Student: The target is a MarR family transcriptional regulator from the TACK group.

Target sequence: MSVKLHPYVVFLPVEQKDKILSAIFGSKAGVDVLRFSLKQGIAKNIYQKDLVKSLNYSNKTIIANLQTLTKLGVLTECMEKNEKEGRIIWVKTYQLTDLGKWFALLLAEEKELTEQEKSEILQSLFRTYVKLVKDLAEELNINKKNLEEIFKQEMKSTPQN

Starting minibinder: DLEERLFSSFERLVEEAENEEEIFLIFLIVILLGKNSKSFPDPEERREFTLRVFRVFFKQAFS

Predicted structure:
């Protein structure tokens, strides 16, 4: 029996997604970092100073949550070269990983998404699921060619009621 | 530490879930975090975590 993979899962009410992610990250601050990233653009670097300015959390709380999200693989640390008064200064910054971008997009309200964006989210979810199944097959010593044939068959078949 | 917190959150969320779609989302999130977390540098520990989560998911889905 295949696990149902439906766009409905991606568009569960925002409150439910918030509750789930807050519990998993260990705080609401981590979810608010994702919302900040969604608001500014998920491909843009995330700076601690901007989070402290924009969010109602202490600097200590922001730092702790950035560290947790990095350990979880949601963020990755980067060093950015800045020039200030003729000097080179290296500033720590953060970027969403591919996984982190997916989590941030889960927090978007459906009405705020175009049909193209919904299609891109579905494709991203599908890619993530395929990678998960592939990785599990390797760990469980299951023949990936059988899985590939199942996929081809399912994509060609007409849904039955 | 992070592993056990993740698993505890998973169990609680699955127990509290209202529908299958919510359970599947929780499962997917936790599995993907487990595979990407720096807390699982050992491939065998990742395998065992994955199997623990999968067993809970199956038990819930087929109970």
């Amino acid at each position: 029996m295949s696990v149902k993979l439906h766009p409905y899962v991606v568009f569960l009410p925002v409150e439910q997604k918030d509750k789930i992610l807050s519990a998993i990250f260990g705080s609401k601050a981590g979810v608010d970092v994702l919302r900040f990233s969604l608001k500014q653009g998920i491909a843009k670097n995330i700076y601690q100073k901007d989070l402290v300015k924009s969010l109602n959390y202490s600097n200590k709380t922001i730092i702790a949550n950035l560290q947790t999200l990095t350990k979880l693989g949601v963020l990755t640390e980067c060093m950015e070269k800045n020039e200030k008064e003729g000097r080179i200064i290296w500033v720590k910054t953060y970027q969403l990983t591919d996984l982190g971008k997916w989590f941030a997009l889960l927090l978007a309200e459906e009405k705020e998404l175009t049909e193209q964006e919904k299609s891109e989210i579905l494709q991203s979810l599908f890619r993530t699921y395929v990678k998960l199944v592939k990785d599990l097959a390797e760990e469980l010593n299951i023949n990936k060619k059988n899985l590939e044939e199942i996929f081809k068959q399912e994509m060609k078949s007409t849904p039955q009621n | 530490d992070l592993e056990e917190r993740l698993f505890s959150s998973f169990e609680r969320l699955v127990e509290e879930a209202e529908n299958e779609e919510e359970i599947f989302l929780i499962f997917l999130i936790v599995i993907l975090l487990g595979k990407n977390s720096k807390s699982f540098p050992d491939p065998e520990e990742r395998r065992e975590f994955t199997l623990r989560v999968f067993r809970v998911f199956f038990k819930q889905a087929f109970s």

Tutor: The structures and binding effects we discuss are all inferred by computation, not observed.

Student: Is the F24P/I29Y variant predicted to be a stronger binder?

Tutor: No, weaker. In the binder's second helix, Phe24 rests on target Val9 and Tyr129, and Ile29 on Leu21, Ile24 and Phe103. The variant has no reliable placement, so I can only infer that proline disturbs the helix or tyrosine crowds a nonpolar patch.

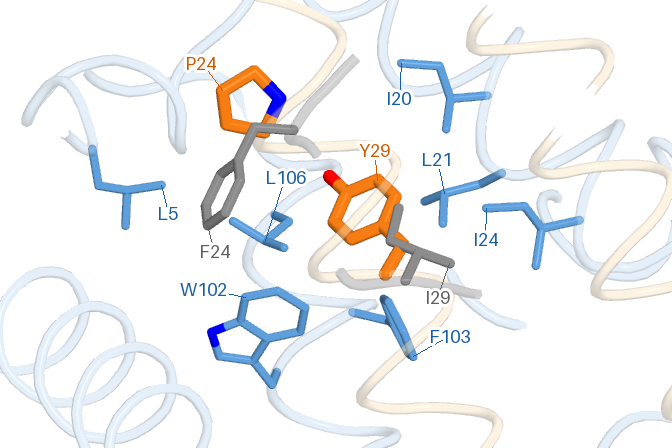
F24P/I29Y near target Leu21, Ile24 and Phe103, with old side chains gray, new ones orange and target residues blue. Throughout, dashed lines are the polar contacts of just the one model drawn; the discussion ignores those that don't recur across predictions.

Student: My colleague expects L13V/L28E to bind more poorly than the baseline. Do the predictions agree?

Tutor: They do. Shortening Leu13 in the first helix keeps target Ile20 and Ala23 but loses Ile24. Glu28 brings charge to a largely nonpolar surface, and binder Ile31 loses target Leu132.

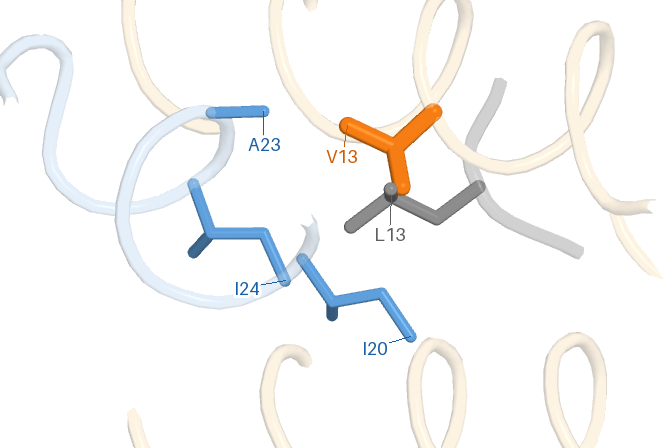
L13V beside target Ile20, Ala23 and Ile24.

Student: Explain what L13I/L33F does to binding.

Tutor: It greatly impairs predicted binding. Binder Leu33 sits against target Leu72 and Phe103, where a ring may be too bulky. With the variant's position uncertain, though, Ile13 could equally be responsible.

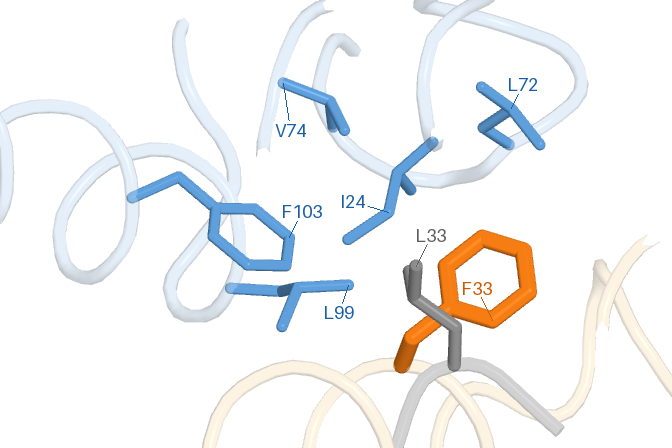
L33F near target Leu72 and Phe103.

Student: Does E22F/I26M give a stronger binder?

Tutor: No, it is predicted to be weaker. Both original side chains lie against target Ile20. Their replacements may fit poorly there, but no dependable arrangement emerges to show how.

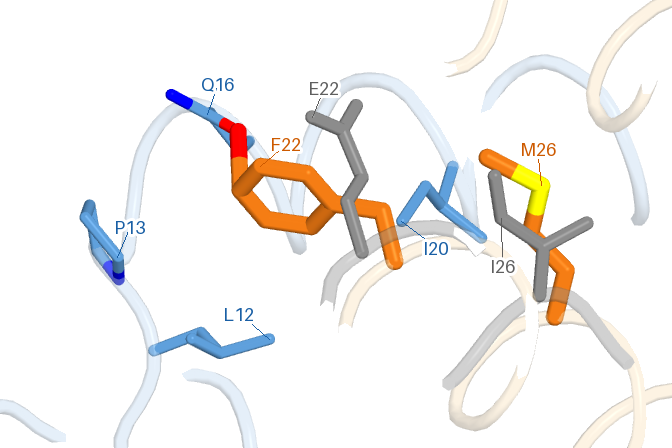
E22F/I26M near target Gln16 and Ile20.

Student: Is my colleague right that K35G/R47K binds more poorly?

Tutor: No, computed binding is comparable, so the baseline stays. Gly35 gives up lysine's contact with target Leu132, while Lys47, in the third helix, forms a salt bridge with target Glu139, which arginine only grazed. These effects may cancel.

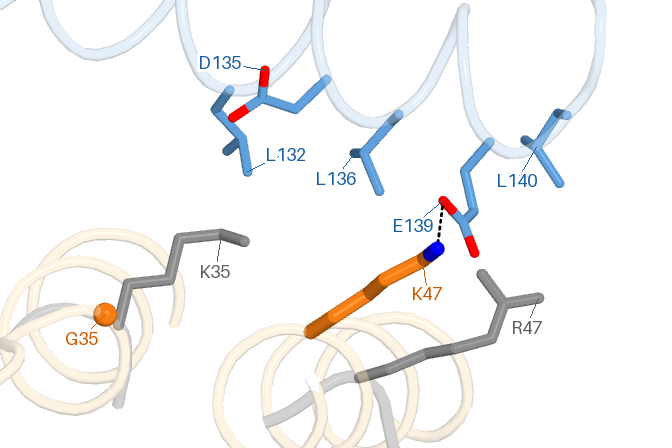
K35G/R47K near target Leu132 and Glu139.

Student: What does L33I/F58L do?

Tutor: It enhances predicted binding and becomes the baseline. Ile33 meets the same target residues as leucine, Leu72 and Phe103, and binder position 58 has no lasting target contact before or after. The contacts leave this gain unexplained.

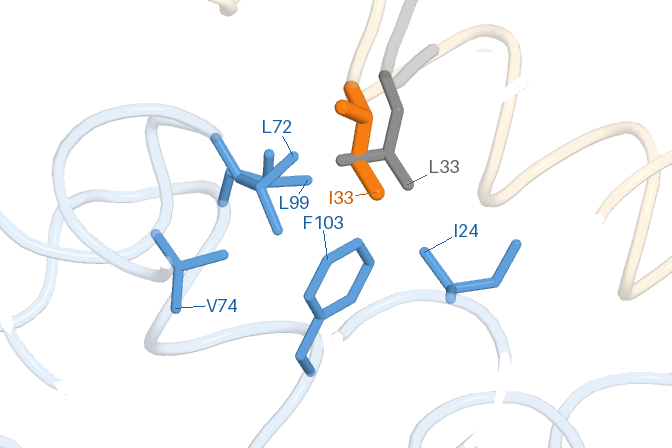
L33I beside target Leu72 and Phe103.

Student: Is F24Y/K38Q a stronger binder?

Tutor: No, it is expected to bind about as well, and we keep the baseline. Tyr24 stays on target Val9 and trades Tyr129 for Leu5. In the binder's loop, Gln38 makes a backbone hydrogen bond with target Lys71, but that needs no particular side chain.

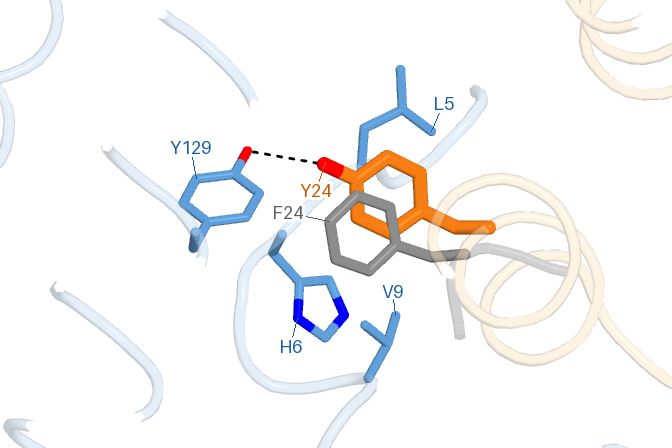
F24Y near target Leu5, Val9 and Tyr129.

Student: My colleague suspects that L25G/K35V weakens binding. What is your opinion?

Tutor: The prediction agrees, by a large margin. Binder Leu25 lies against target Leu12, Lys17 and Ile20. Glycine loses that packing and may loosen the helix. Val35 also gives up the salt bridge that lysine makes with target Asp135 in this baseline.

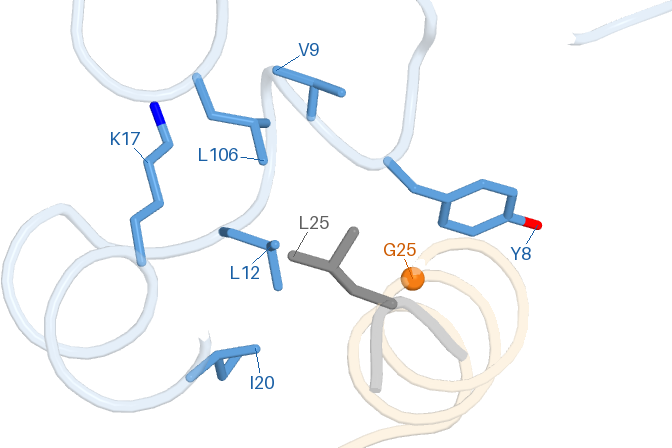
L25G near target Leu12, Lys17 and Ile20.

Student: Explain the effect of L2F/L25M.

Tutor: It impairs modelled binding. Near the binder's N-terminus, Phe2 keeps target Leu72 but loses Lys71. Met25 keeps target Leu12, exchanging Lys17 and Ile20 for Val9 and Leu106. Being hydrophobic is apparently not enough for at least one of these replacements.

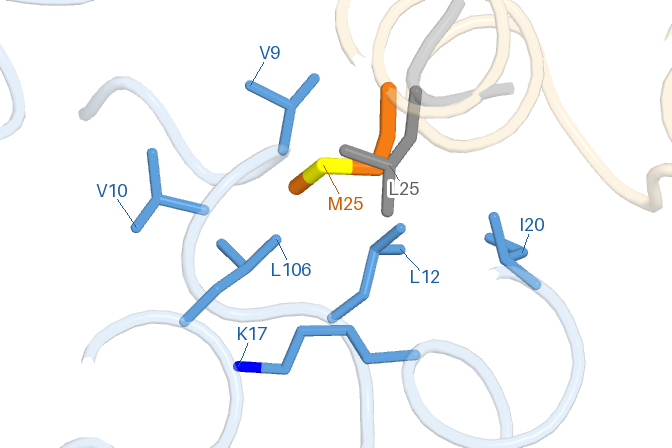
L25M among target Val9, Leu12, Lys17 and Leu106.

Student: Is S9R/N36Q a stronger binder?

Tutor: Yes, it is predicted to be stronger, and this design becomes the baseline. Binder Ser9 only brushes target Ala23, whereas Arg9 lies against Ile24 and hydrogen-bonds to its backbone. Gln36 keeps target Leu99 and adds Gly73. Longer reach plausibly helps at either site.

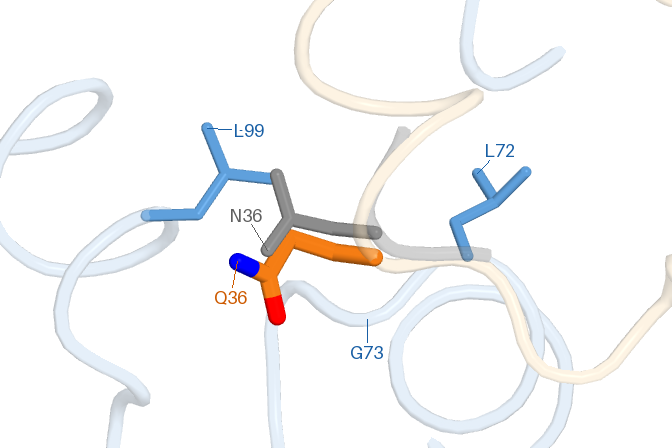
N36Q beside target Gly73 and Leu99.

Student: Does L25A/A61I bind more poorly, as my colleague thinks?

Tutor: Yes, according to the prediction. Ala25 still touches target Val9 and Leu12 but loses Lys17, and binder Phe24 and Leu28 lose target Val9 and Trp102, respectively. Position 61 stays off the interface, so lost bulk at 25 is the likelier cause.

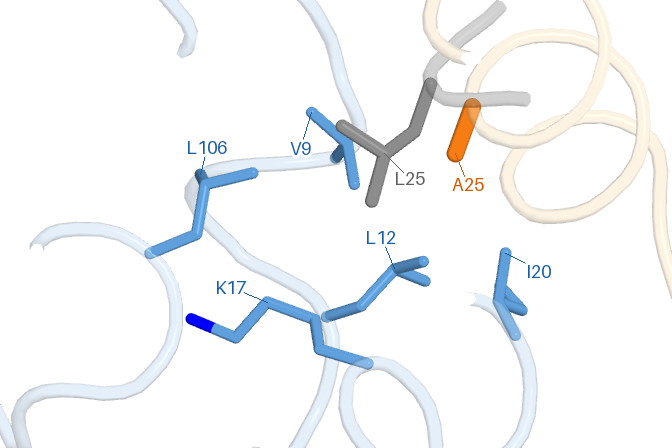
L25A near target Val9, Leu12 and Lys17.

Student: What does R9M/L28T do to binding?

Tutor: It sharply impairs predicted binding. Met9 touches target Ala23 and Ile24, but its side chain cannot donate arginine's hydrogen bond. The smaller, more polar Thr28 keeps target Trp102 and loses Leu125. Binder Leu13 and Val30 lose packing too, suggesting a looser fit overall.

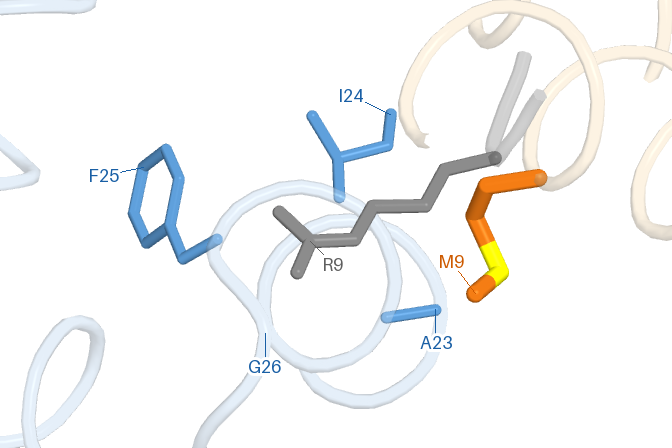
R9M beside target Ala23 and Ile24.

Student: Is the E21D/L28N variant stronger?

Tutor: No, it is computed to be weaker. Asp21 settles against target Leu12, and Asn28 hydrogen-bonds to target Tyr129, but leucine's contacts with Trp102 and Leu125 disappear. A polar bond may be poor compensation for hydrophobic packing here.

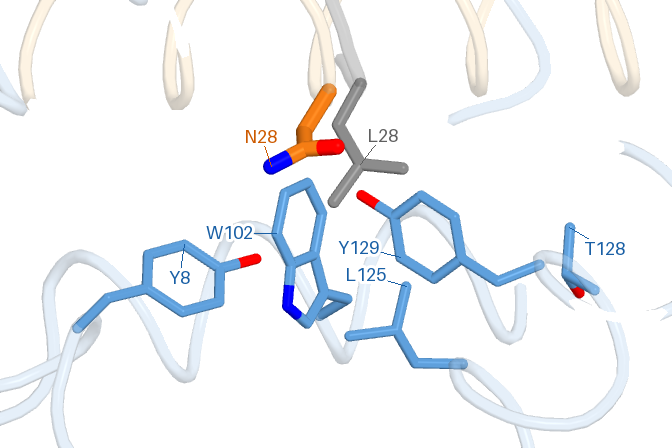
L28N near target Trp102, Leu125 and Tyr129.

Student: My colleague thinks T50I/F54K binds more poorly than the baseline. Is that so?

Tutor: No, it is predicted to bind more strongly, and we carry it forward. In the third helix, Lys54 retains phenylalanine's contact with target Leu136 and adds a salt bridge to Glu139. Lysine's hydrocarbon stem and charged tip suit that pairing. Position 50 makes no sustained target contact either way, though Ile50 could contribute indirectly.

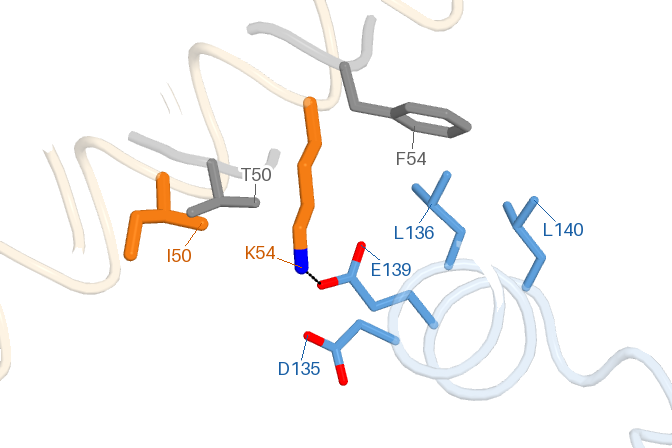
T50I/F54K near target Leu136 and Glu139.

Student: Explain how I29S/V30T affects binding.

Tutor: It impairs predicted binding. Ser29 keeps target Phe103 but loses Leu21 and Ile24, while Thr30 only skims Ile24, which valine rested on. Both put hydroxyl groups against a greasy surface, probably a poor match.

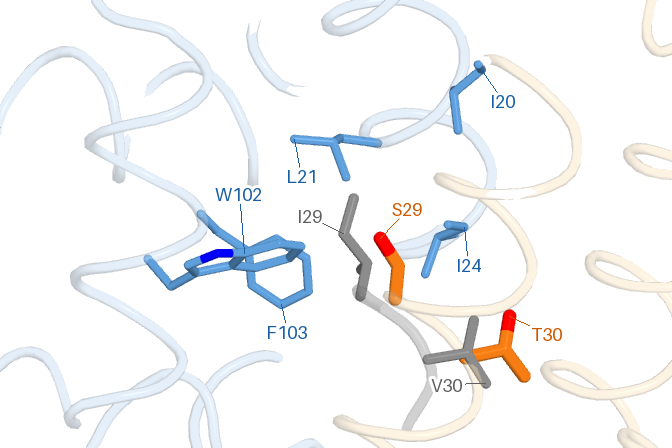
I29S/V30T near target Leu21, Ile24 and Phe103.

Student: Is E21D/L25F a stronger binder?

Tutor: No, modelled binding is about the same, so the baseline stands. Asp21 shifts from target Tyr8 to Phe11. Phe25 keeps target Leu12 and Lys17 and adds Ile20 and Leu106, without a net benefit. Since Asp21 is tolerated here, Asn28 looks the likelier cause of the earlier E21D/L28N loss.

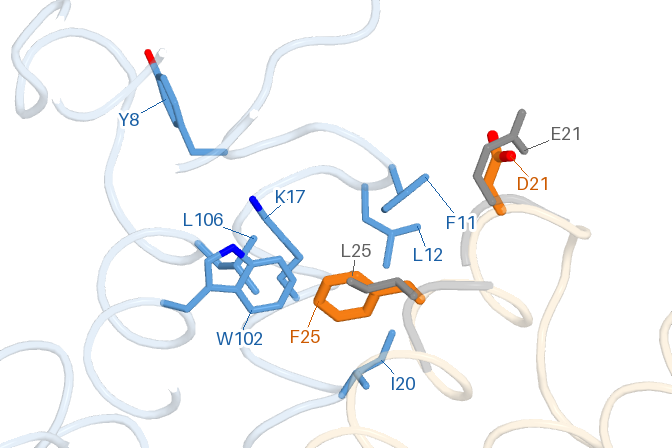
E21D/L25F near target Tyr8, Phe11, Leu12 and Lys17.

Student: Which design is best overall?

Tutor: The one combining L33I/F58L, S9R/N36Q and T50I/F54K. It is predicted to bind far better than the start, with a confidently modelled interface.

Final sequence: DLEERLFSRFERLVEEAENEEEIFLIFLIVILIGKQSKSFPDPEERREFILRVKRVFLKQAFS

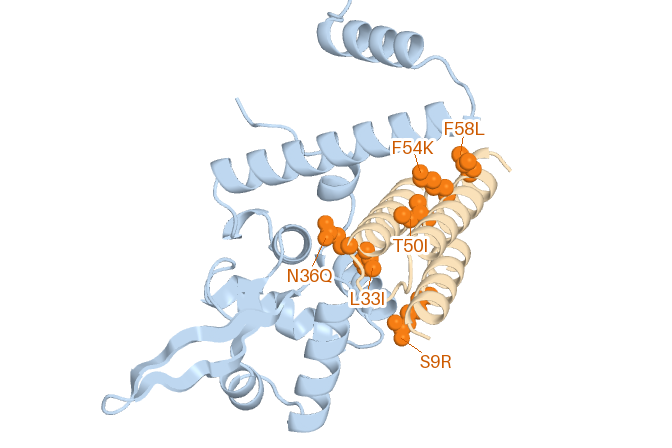
The final complex, with the target pale blue, the binder pale orange and side chains differing from the start as orange spheres.

Student: What does this target want from a binder?

Tutor: The predictions favor a hydrophobic second helix. Binder Ile26, Ile29, Val30 and Ile33 cover the patch formed by target Ile20, Leu21, Ile24, Leu72 and Phe103, helped by Leu13 from the first helix. Binder Leu28, Ile31 and Leu32 cover target Leu99, Trp102 and Leu132. Position 24 accommodates phenylalanine or tyrosine, and position 25 leucine or phenylalanine, both of which reach target Lys17.

Around that core, they favor long polar side chains: Arg9 bonding to the backbone of target Ile24, Gln36 on target Leu99, and Lys35 and Lys54 pairing with target Asp135 and Glu139. Binder Ser37 and Lys38 hold the backbone of target Lys71.

They disfavor designs with small residues at 25, polar ones at 28 to 30, proline at 24, or aromatic rings at 29 or 33. Because replacements come in pairs, each single-position preference remains an inference.